Researcher: How does a nanobody grip a site where exposed hydrophobic side chains sit among charged groups and backbone atoms that need polar partners? The target is an archaeal 4Fe-4S dicluster domain protein.

Target sequence: MVTGVDDVGLENCIYCGACFRYCSLNAYKELDGMELKALVAAVARIARRGFRPEKDMQVKELLDRCTLQGDCDRVCPAMVRPFLRNKAAKKKIEEAGVCD

Starting nanobody: QVQLVESGGRLVQTGGSLRLSCAASGDTLYNYNMGWFRQAPGKEREFVAAIMWYDGPTYYADSVAGRFTISRDNAKNTVALQMNSLKPEDTAIYYCAASDVSRKHYLAPYWGQGTQVTVSS

Structure prediction before any mutation:
């Protein structure tokens, strides 16, 4: 099993959704709390386990809104690095979706 | 810039209660996310509780929900953790942490030195 994100502290994440809720770009303002929690879980899984095209396309569309500003790290209650989680997940998606 | 000092850790019996305090100097805590974390011997540091900036919402680890309460006292520039129904599994060094939400770029959290809590059976 390939691990992609060793030092982001994903095991300490409490899946609360604050990182997306308080996004400085307001990119996720239409999602409710349950949707935000689900998004965190899905992005974390992609970061650790990879992208599954048959299941993760909606997650990809939502994650594509993230421009990697990094403000999410400041609002994380568990003080992990959601920025690094998102970056790792985007890399996994890029690796899986590269057809040219 | 911010210094955090925890206090209140001691030995208590299973089922007992304990209140930890975190005092800040160097800045006011109003614009900070405040958190409590703990580290037991041989384990990684884990999240316990947080209270968001201003008087925002609180968050708790599942293992302590319903038993622990985080609160802040802006007048005293402190954050407290009330711990009830203590179990031996709660034995750890408890750390206070602060993350400044008023800045526009990443700054690592400030951490205290920790206070030891030991829960005997």
């Amino acid at each position: 099993m390939v691990t992609g994100v060793d030092d982001v502290g994903l095991e300490n994440c409490i899946y609360c959704g604050a990182c997306f809720r308080y996004c400085s770009l307001n990119a996720y303002k239409e999602l409710d709390g349950m949707e935000l929690k689900a998004l965190v879980a899905a992005v974390a899984r992609i970061a650790r386990r990879g992208f599954r095209p048959e299941k993760d396309m909606q997650v990809k569309e939502l994650l594509d809104r993230c421009t990697l500003q990094g403000d999410c790290d400041r609002v994380c209650p568990a003080m992990v690095r959601p920025f690094l989680r998102n970056k790792a997940a985007k890399k996994k998606i890029e690796e899986a979706g590269v057809c040219d | 810039q911010v210094q955090l000092v925890e206090s209140g850790g001691r030995l208590v019996q299973t089922g007992g209660s304990l209140r930890l305090s975190c005092a800040a100097s160097g800045d006011t805590l109003y614009n900070y996310n405040m958190g409590w974390f703990r580290q037991a011997p041989g384990k990684e540091r884990e999240f316990v509780a947080a209270i968001m900036w201003y008087d925002g919402p609180t968050y708790y680890a599942d293992s302590v929900a319903g038993r622990f309460t985080i609160s802040r006292d802006n007048a005293k520039n402190t954050v407290a953790l009330q711990m009830n129904s203590l179990k031996p599994e709660d034995t750890a060094i408890y750390y206070c942490a602060a993350s400044d939400v008023s800045r526009k770029h990443y700054l690592a959290p400030y951490w205290g030195q920790g206070t030891q809590v030991t829960v005997s059976s």

Modeller: Every structure and binding effect here is a computer prediction, not a measurement. Numbering runs sequentially along each chain, without an antibody scheme. Initially, the binder's CDR2 covers target Ile14, Cys16, Tyr22, Val75 and Pro77, while CDR3 meets target Asp73, Arg74, Met79 and Arg81. Substitutions are always in the binder, and each mutant is built from and compared with the best design so far, the reference.

Researcher: What happens with asparagine 33 to threonine in CDR1, plus serine 99 to asparagine, lysine 104 to proline and histidine 105 to glycine in CDR3?

Modeller: Predicted affinity is higher, and this becomes the reference. Ser99 only rested against target Met79; Asn99 also lies against target Arg74 and hydrogen-bonds to the target's Asp73 backbone. Positions 104 and 105 had no stable contacts, but Pro104 now grazes target Asp71 and Arg74, and the Gly105 backbone bonds to Arg74. Thr33, like the asparagine, makes only glancing contacts. The new bonds plausibly help, though no substitution can be credited alone.

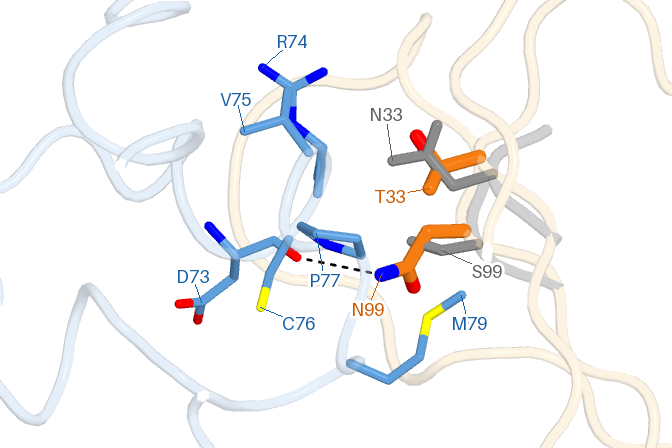
Asparagine 33 to threonine and serine 99 to asparagine near target Asp73, Arg74 and Met79, with old side chains gray, new ones orange and target residues blue. In every panel, a dashed line is a polar contact in that particular model; some don't hold up in repeat predictions, and the text doesn't count them.

Researcher: And tryptophan 53 to phenylalanine with arginine 103 to glycine?

Modeller: The calculation favors the pair, making it the new reference. Phe53 in CDR2 covers target Tyr22 and Val75 as tryptophan did, and Gly103 keeps the backbone bond to target Arg74, which needs no side chain. Binder Thr33 now sits against target Val75 and Pro77 and bonds to the Val75 backbone, while framework Phe47 loses Pro77. Smaller residues may let the loops settle closer.

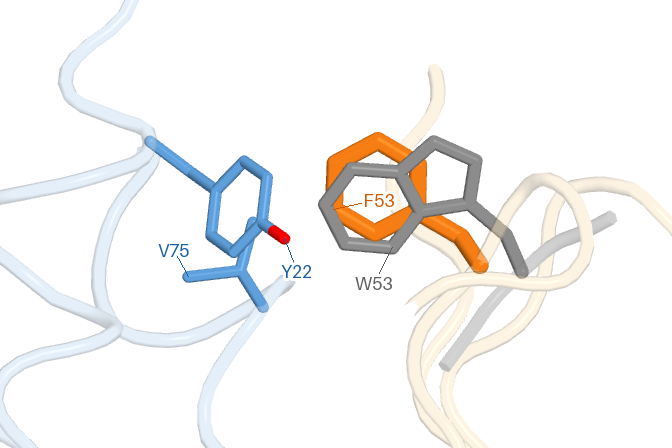
Tryptophan 53 to phenylalanine beside target Tyr22 and Val75.

Researcher: What about glycine 105 to isoleucine alone?

Modeller: Predicted affinity is much lower. Gly105 bonded to target Arg74 through its backbone, whereas the mutant has no reliable binding pose. A bulky, branched residue probably cannot adopt the same close fit.

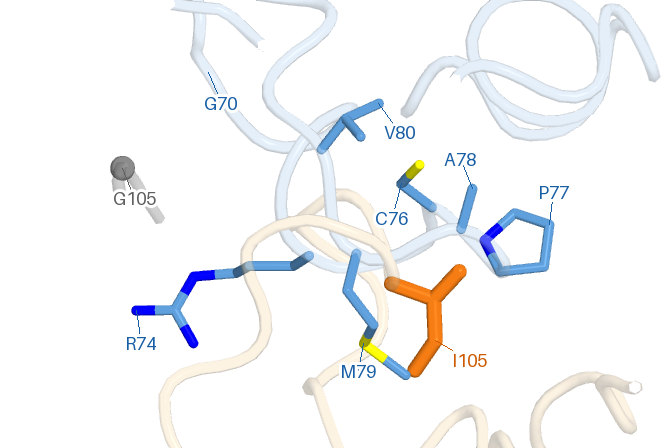
Glycine 105 to isoleucine, overlaid on the reference pose near target Gly70, Arg74 and Met79.

Researcher: Take alanine 97 to valine, asparagine 99 to serine, serine 102 to aspartate and glycine 105 to threonine, all in CDR3.

Modeller: They are strongly disfavored, and no convincing complex emerges. In the reference, Ala97 touches target Met79, Asn99 bonds to the target backbone at Asp73 and Cys76, and the backbones of Ser102 and Gly105 bond to target Arg74. Serine may be too short to replace Asn99, but any of the four could be responsible.

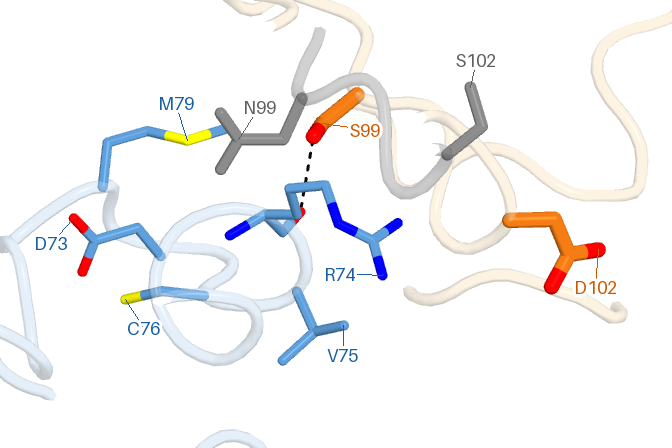
Asparagine 99 to serine and serine 102 to aspartate near target Asp73, Arg74 and Cys76.

Researcher: How does phenylalanine 53 to glutamate fare?

Modeller: Predicted affinity falls sharply, leaving the binder without a dependable placement. The ring lay against target Tyr22 and Val75. A carboxylate is costly to strip of water and would cover that hydrophobic patch poorly, which likely explains the result.

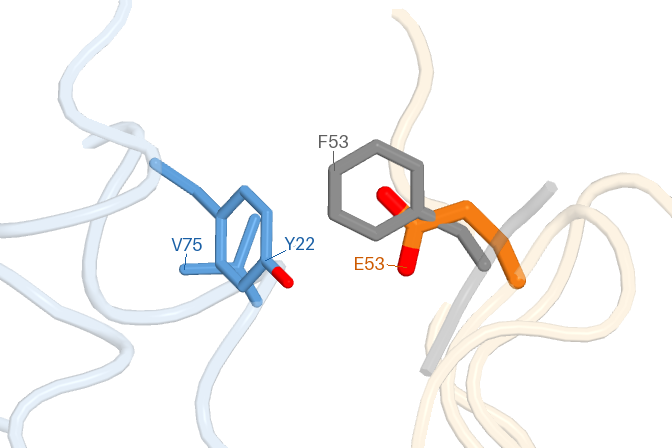
Phenylalanine 53 to glutamate beside target Tyr22 and Val75.

Researcher: And glycine 103 to valine with leucine 107 to phenylalanine?

Modeller: The calculation strongly disfavors them and settles on no pose. Both positions met target Arg74, Gly103 by its backbone and Leu107 by packing. Valine might restrict the loop, or the ring might crowd it. Bulk alone at 103 is a weak explanation, since arginine fitted there earlier.

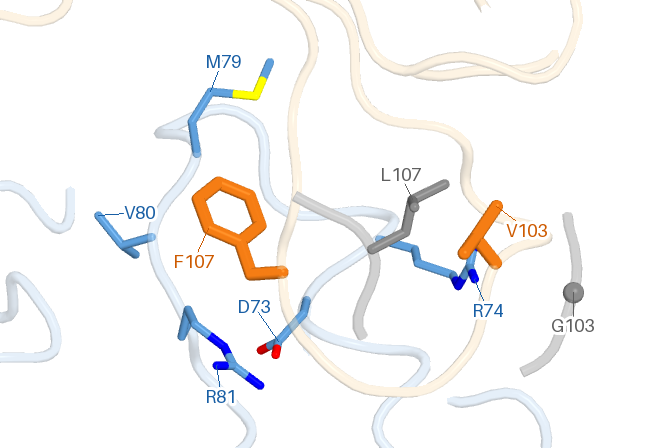
Glycine 103 to valine and leucine 107 to phenylalanine, overlaid on the reference pose near target Arg74 and Met79.

Researcher: Consider alanine 50 to proline, glycine 103 to glutamate, proline 104 to tyrosine and proline 109 to serine.

Modeller: Predicted affinity is far lower, with no trustworthy arrangement. Binder Ala50 and Pro109 touched target Pro77 and Met79 respectively, and the backbones at 103 and 104 bonded to target Arg74. Proline restricts backbone shape, so adding one and removing two could distort both CDR2 and CDR3.

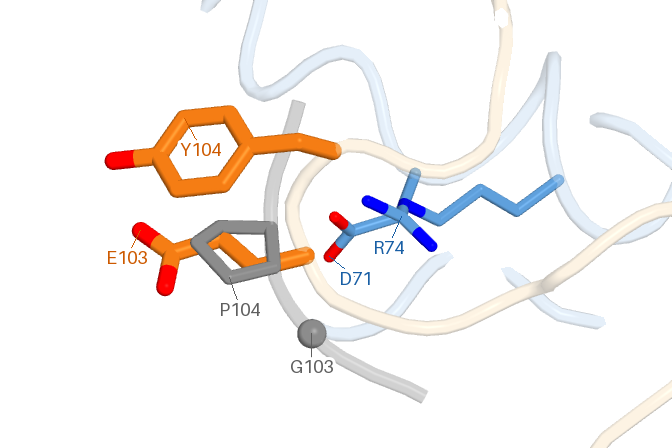
Glycine 103 to glutamate and proline 104 to tyrosine, overlaid on the reference pose near target Asp71 and Arg74.

Researcher: What of methionine 52 to phenylalanine with leucine 107 to aspartate?

Modeller: This mutant is disfavored, though less severely. Flexible Met52 in CDR2 reached target Ala18, Tyr22, Val75 and Pro77; the rigid ring misses Val75. Asp107 only brushes target Arg74, so an opposite charge apparently does not replace leucine's packing. Binder Thr33 also loses its hydrogen bond, and binder Tyr59 its contact with target Pro77.

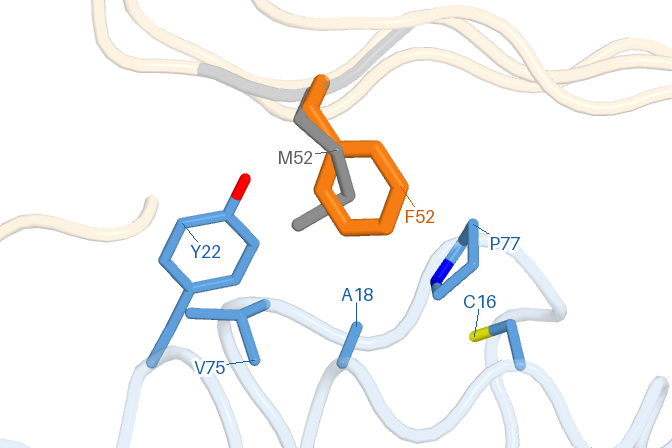
Methionine 52 to phenylalanine among target Ala18, Tyr22, Val75 and Pro77.

Researcher: Suppose we take aspartate 100 to leucine and glycine 105 to leucine.

Modeller: Predicted affinity drops steeply, and the pose becomes uncertain. Both original residues bonded to target Arg74 through their backbones. Leucine has the same backbone groups, so the trouble may be crowding or altered loop shape.

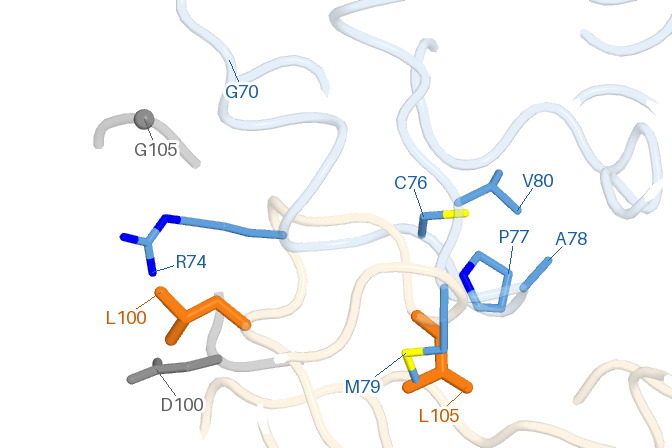
Aspartate 100 to leucine and glycine 105 to leucine, overlaid on the reference pose near target Arg74 and Met79.

Researcher: How about phenylalanine 53 to leucine, tyrosine 59 to serine, serine 102 to proline and tyrosine 106 to arginine?

Modeller: These are heavily disfavored, with no credible docking. Three aromatic rings disappear: Phe53 from target Tyr22 and Val75, Tyr59 in CDR2 from target Ile14, Cys16 and Pro77, and Tyr106 from target Asp73 and Arg81. Proline also removes the backbone NH at 102, a position that bonded to target Arg74. Lost packing is a plausible cause.

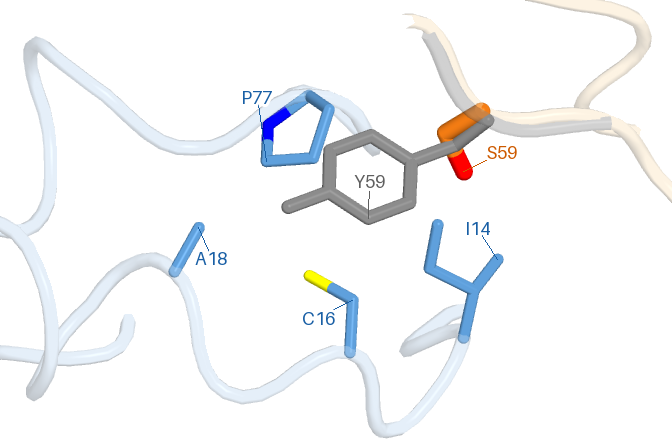
Tyrosine 59 to serine, overlaid on the reference pose near target Ile14, Cys16 and Pro77.

Researcher: And tyrosine 59 to aspartate, asparagine 99 to glycine, glycine 105 to alanine and tyrosine 106 to phenylalanine?

Modeller: Much lower affinity is predicted, and no pose is well supported. Aspartate puts charge where Tyr59 met the hydrophobic surface of target Ile14 and Pro77, and glycine removes Asn99's amide. Either could suffice, so the milder substitutions at 105 and 106 cannot be judged.

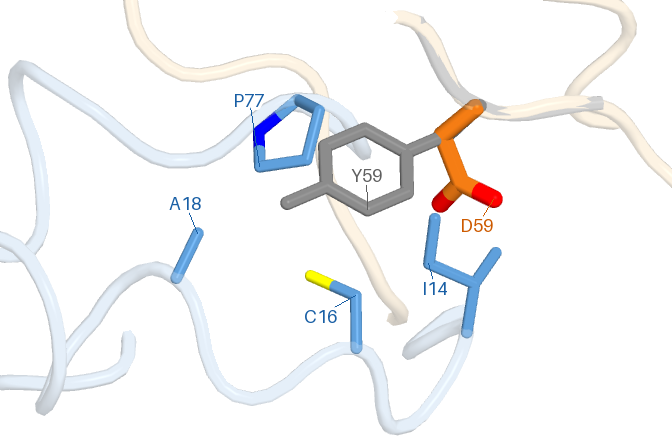
Tyrosine 59 to aspartate, overlaid on the reference pose near target Ile14, Cys16 and Pro77.

Researcher: What follows from threonine 33 to tryptophan with tyrosine 106 to histidine?

Modeller: The pair is strongly disfavored and cannot be placed reliably. Thr33 offered a hydroxyl and a methyl beside target Val75 and Pro77, where tryptophan may be too large. Histidine could also weaken the packing that Tyr106 made with target Asp73 and Arg81.

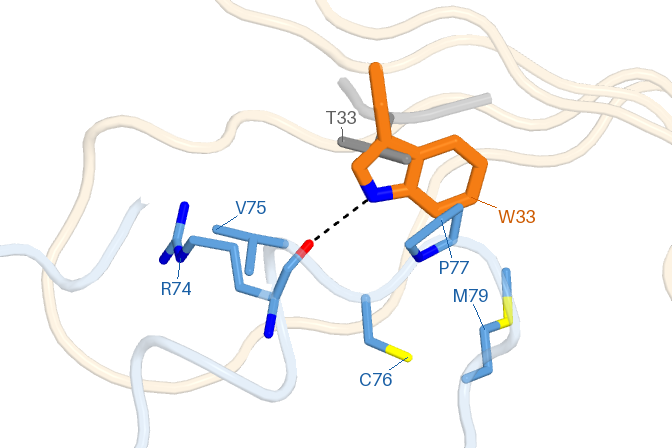
Threonine 33 to tryptophan near target Val75 and Pro77.

Researcher: Take threonine 33 to asparagine, asparagine 99 to leucine, serine 102 to threonine and glycine 105 to histidine.

Modeller: Predicted affinity is far lower, and the binder shifts. Asn33 bonds to the target backbone at Arg74 instead of Val75. Leu99 keeps only target Met79, and Thr102 loses stable contact. His105 leaves target Arg74 to touch Gly70 and Phe83 and bond through its backbone to Arg81. Meanwhile binder Met52 and Phe53 both leave target Tyr22, and framework Glu44 nears the like-charged target Glu11. The new contacts seem unable to repay those costs.

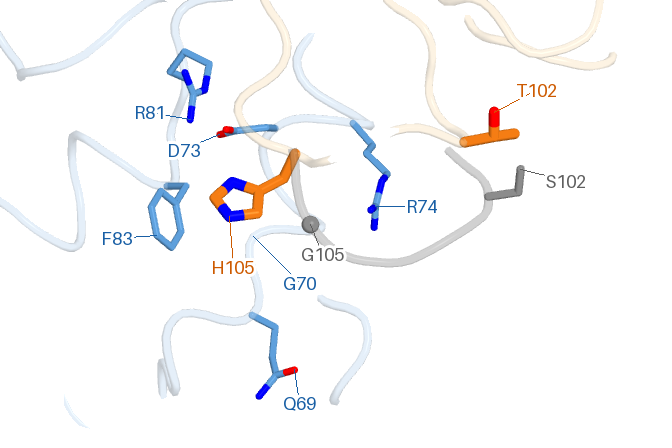
Glycine 105 to histidine and serine 102 to threonine near target Gly70, Arg74, Arg81 and Phe83.

Researcher: What about phenylalanine 53 to arginine, asparagine 99 to threonine, glycine 103 to serine and leucine 107 to arginine?

Modeller: The calculation disfavors these by a wide margin. Arg53 loses target Tyr22 and only skims Arg74 and Val75. Thr99 bonds to the target backbone at Arg74 instead of Asp73 and Cys76, while Ser103 keeps its backbone bond. Arg107 has no lasting contact, perhaps repelled by target Arg74. Binder Thr33 loses its grip and Glu44 approaches target Glu11, although binder Phe47 regains target Pro77.

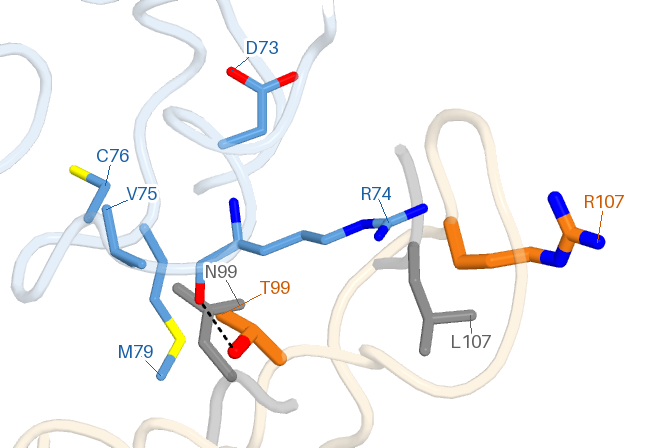
Asparagine 99 to threonine and leucine 107 to arginine near target Asp73, Arg74 and Cys76.

Researcher: And tyrosine 54 to arginine in CDR2?

Modeller: Predicted affinity is higher, so this becomes the reference. Neither residue has a stable target contact. Elsewhere, binder Asn99 and the Leu107 backbone gain bonds to target Arg74, while Gly103 and Gly105 lose theirs and Tyr106 leaves target Asp73. The effect looks indirect, and the contacts do not clearly explain it.

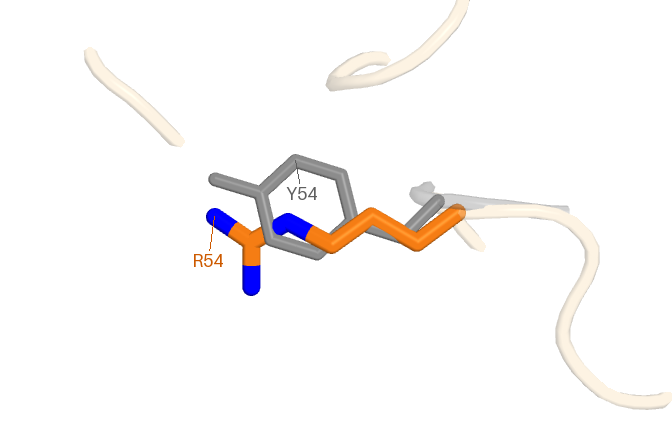
Tyrosine 54 to arginine, with no target residue close enough to draw.

Researcher: How does proline 57 to valine with asparagine 99 to aspartate compare?

Modeller: It is strongly disfavored, without a believable pose. Pro57 in CDR2 only grazed target Tyr22, whereas Asn99 bonded to target Arg74 and the backbone of Asp73 and Cys76. Aspartate has a similar shape but cannot donate side-chain hydrogen bonds, and it brings negative charge near Asp73. That is the likelier cause, though proline may also support the loop.

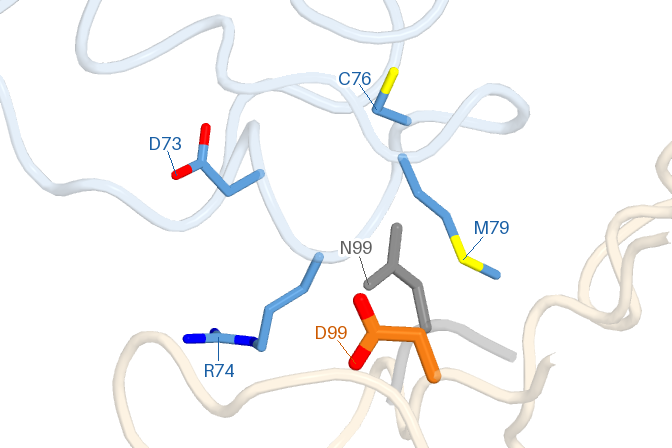
Asparagine 99 to aspartate among target Asp73, Arg74, Cys76 and Met79.

Researcher: Which design is best overall?

Modeller: The reference carrying Thr33, Phe53, Arg54, Asn99, Gly103, Pro104 and Gly105. Its predicted affinity is far higher than the starting design's, with moderate confidence in the interface.

Final sequence: QVQLVESGGRLVQTGGSLRLSCAASGDTLYNYTMGWFRQAPGKEREFVAAIMFRDGPTYYADSVAGRFTISRDNAKNTVALQMNSLKPEDTAIYYCAANDVSGPGYLAPYWGQGTQVTVSS

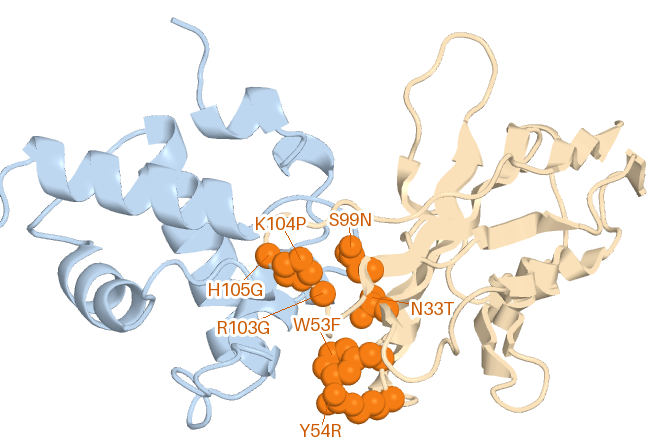
The final complex, with the target pale blue, the binder pale orange and side chains that differ from the start as orange spheres.

Researcher: What does this target want from a binder?

Modeller: The predictions favor hydrophobic cover for target Ile14, Tyr22, Val75 and Pro77, supplied by binder Phe47, small Ala50, flexible Met52 and aromatic rings at 53 and 59. Target Met79 is enclosed by binder Phe37, Ala97, Pro109 and Trp111. The target backbone from Asp73 to Cys76 suits compact, neutral hydrogen-bonding side chains, Thr33 and Asn99. Target Arg74 is held by Asn99, CDR3 backbone bonds and Leu107 packing, with no salt bridge.

The clearest things to avoid are glutamate at 53 and isoleucine at 105, each disfavored alone. Replacing Asn99, Tyr59 or Leu107, or enlarging Thr33, also looks unfavorable, but that evidence comes only from combined substitutions.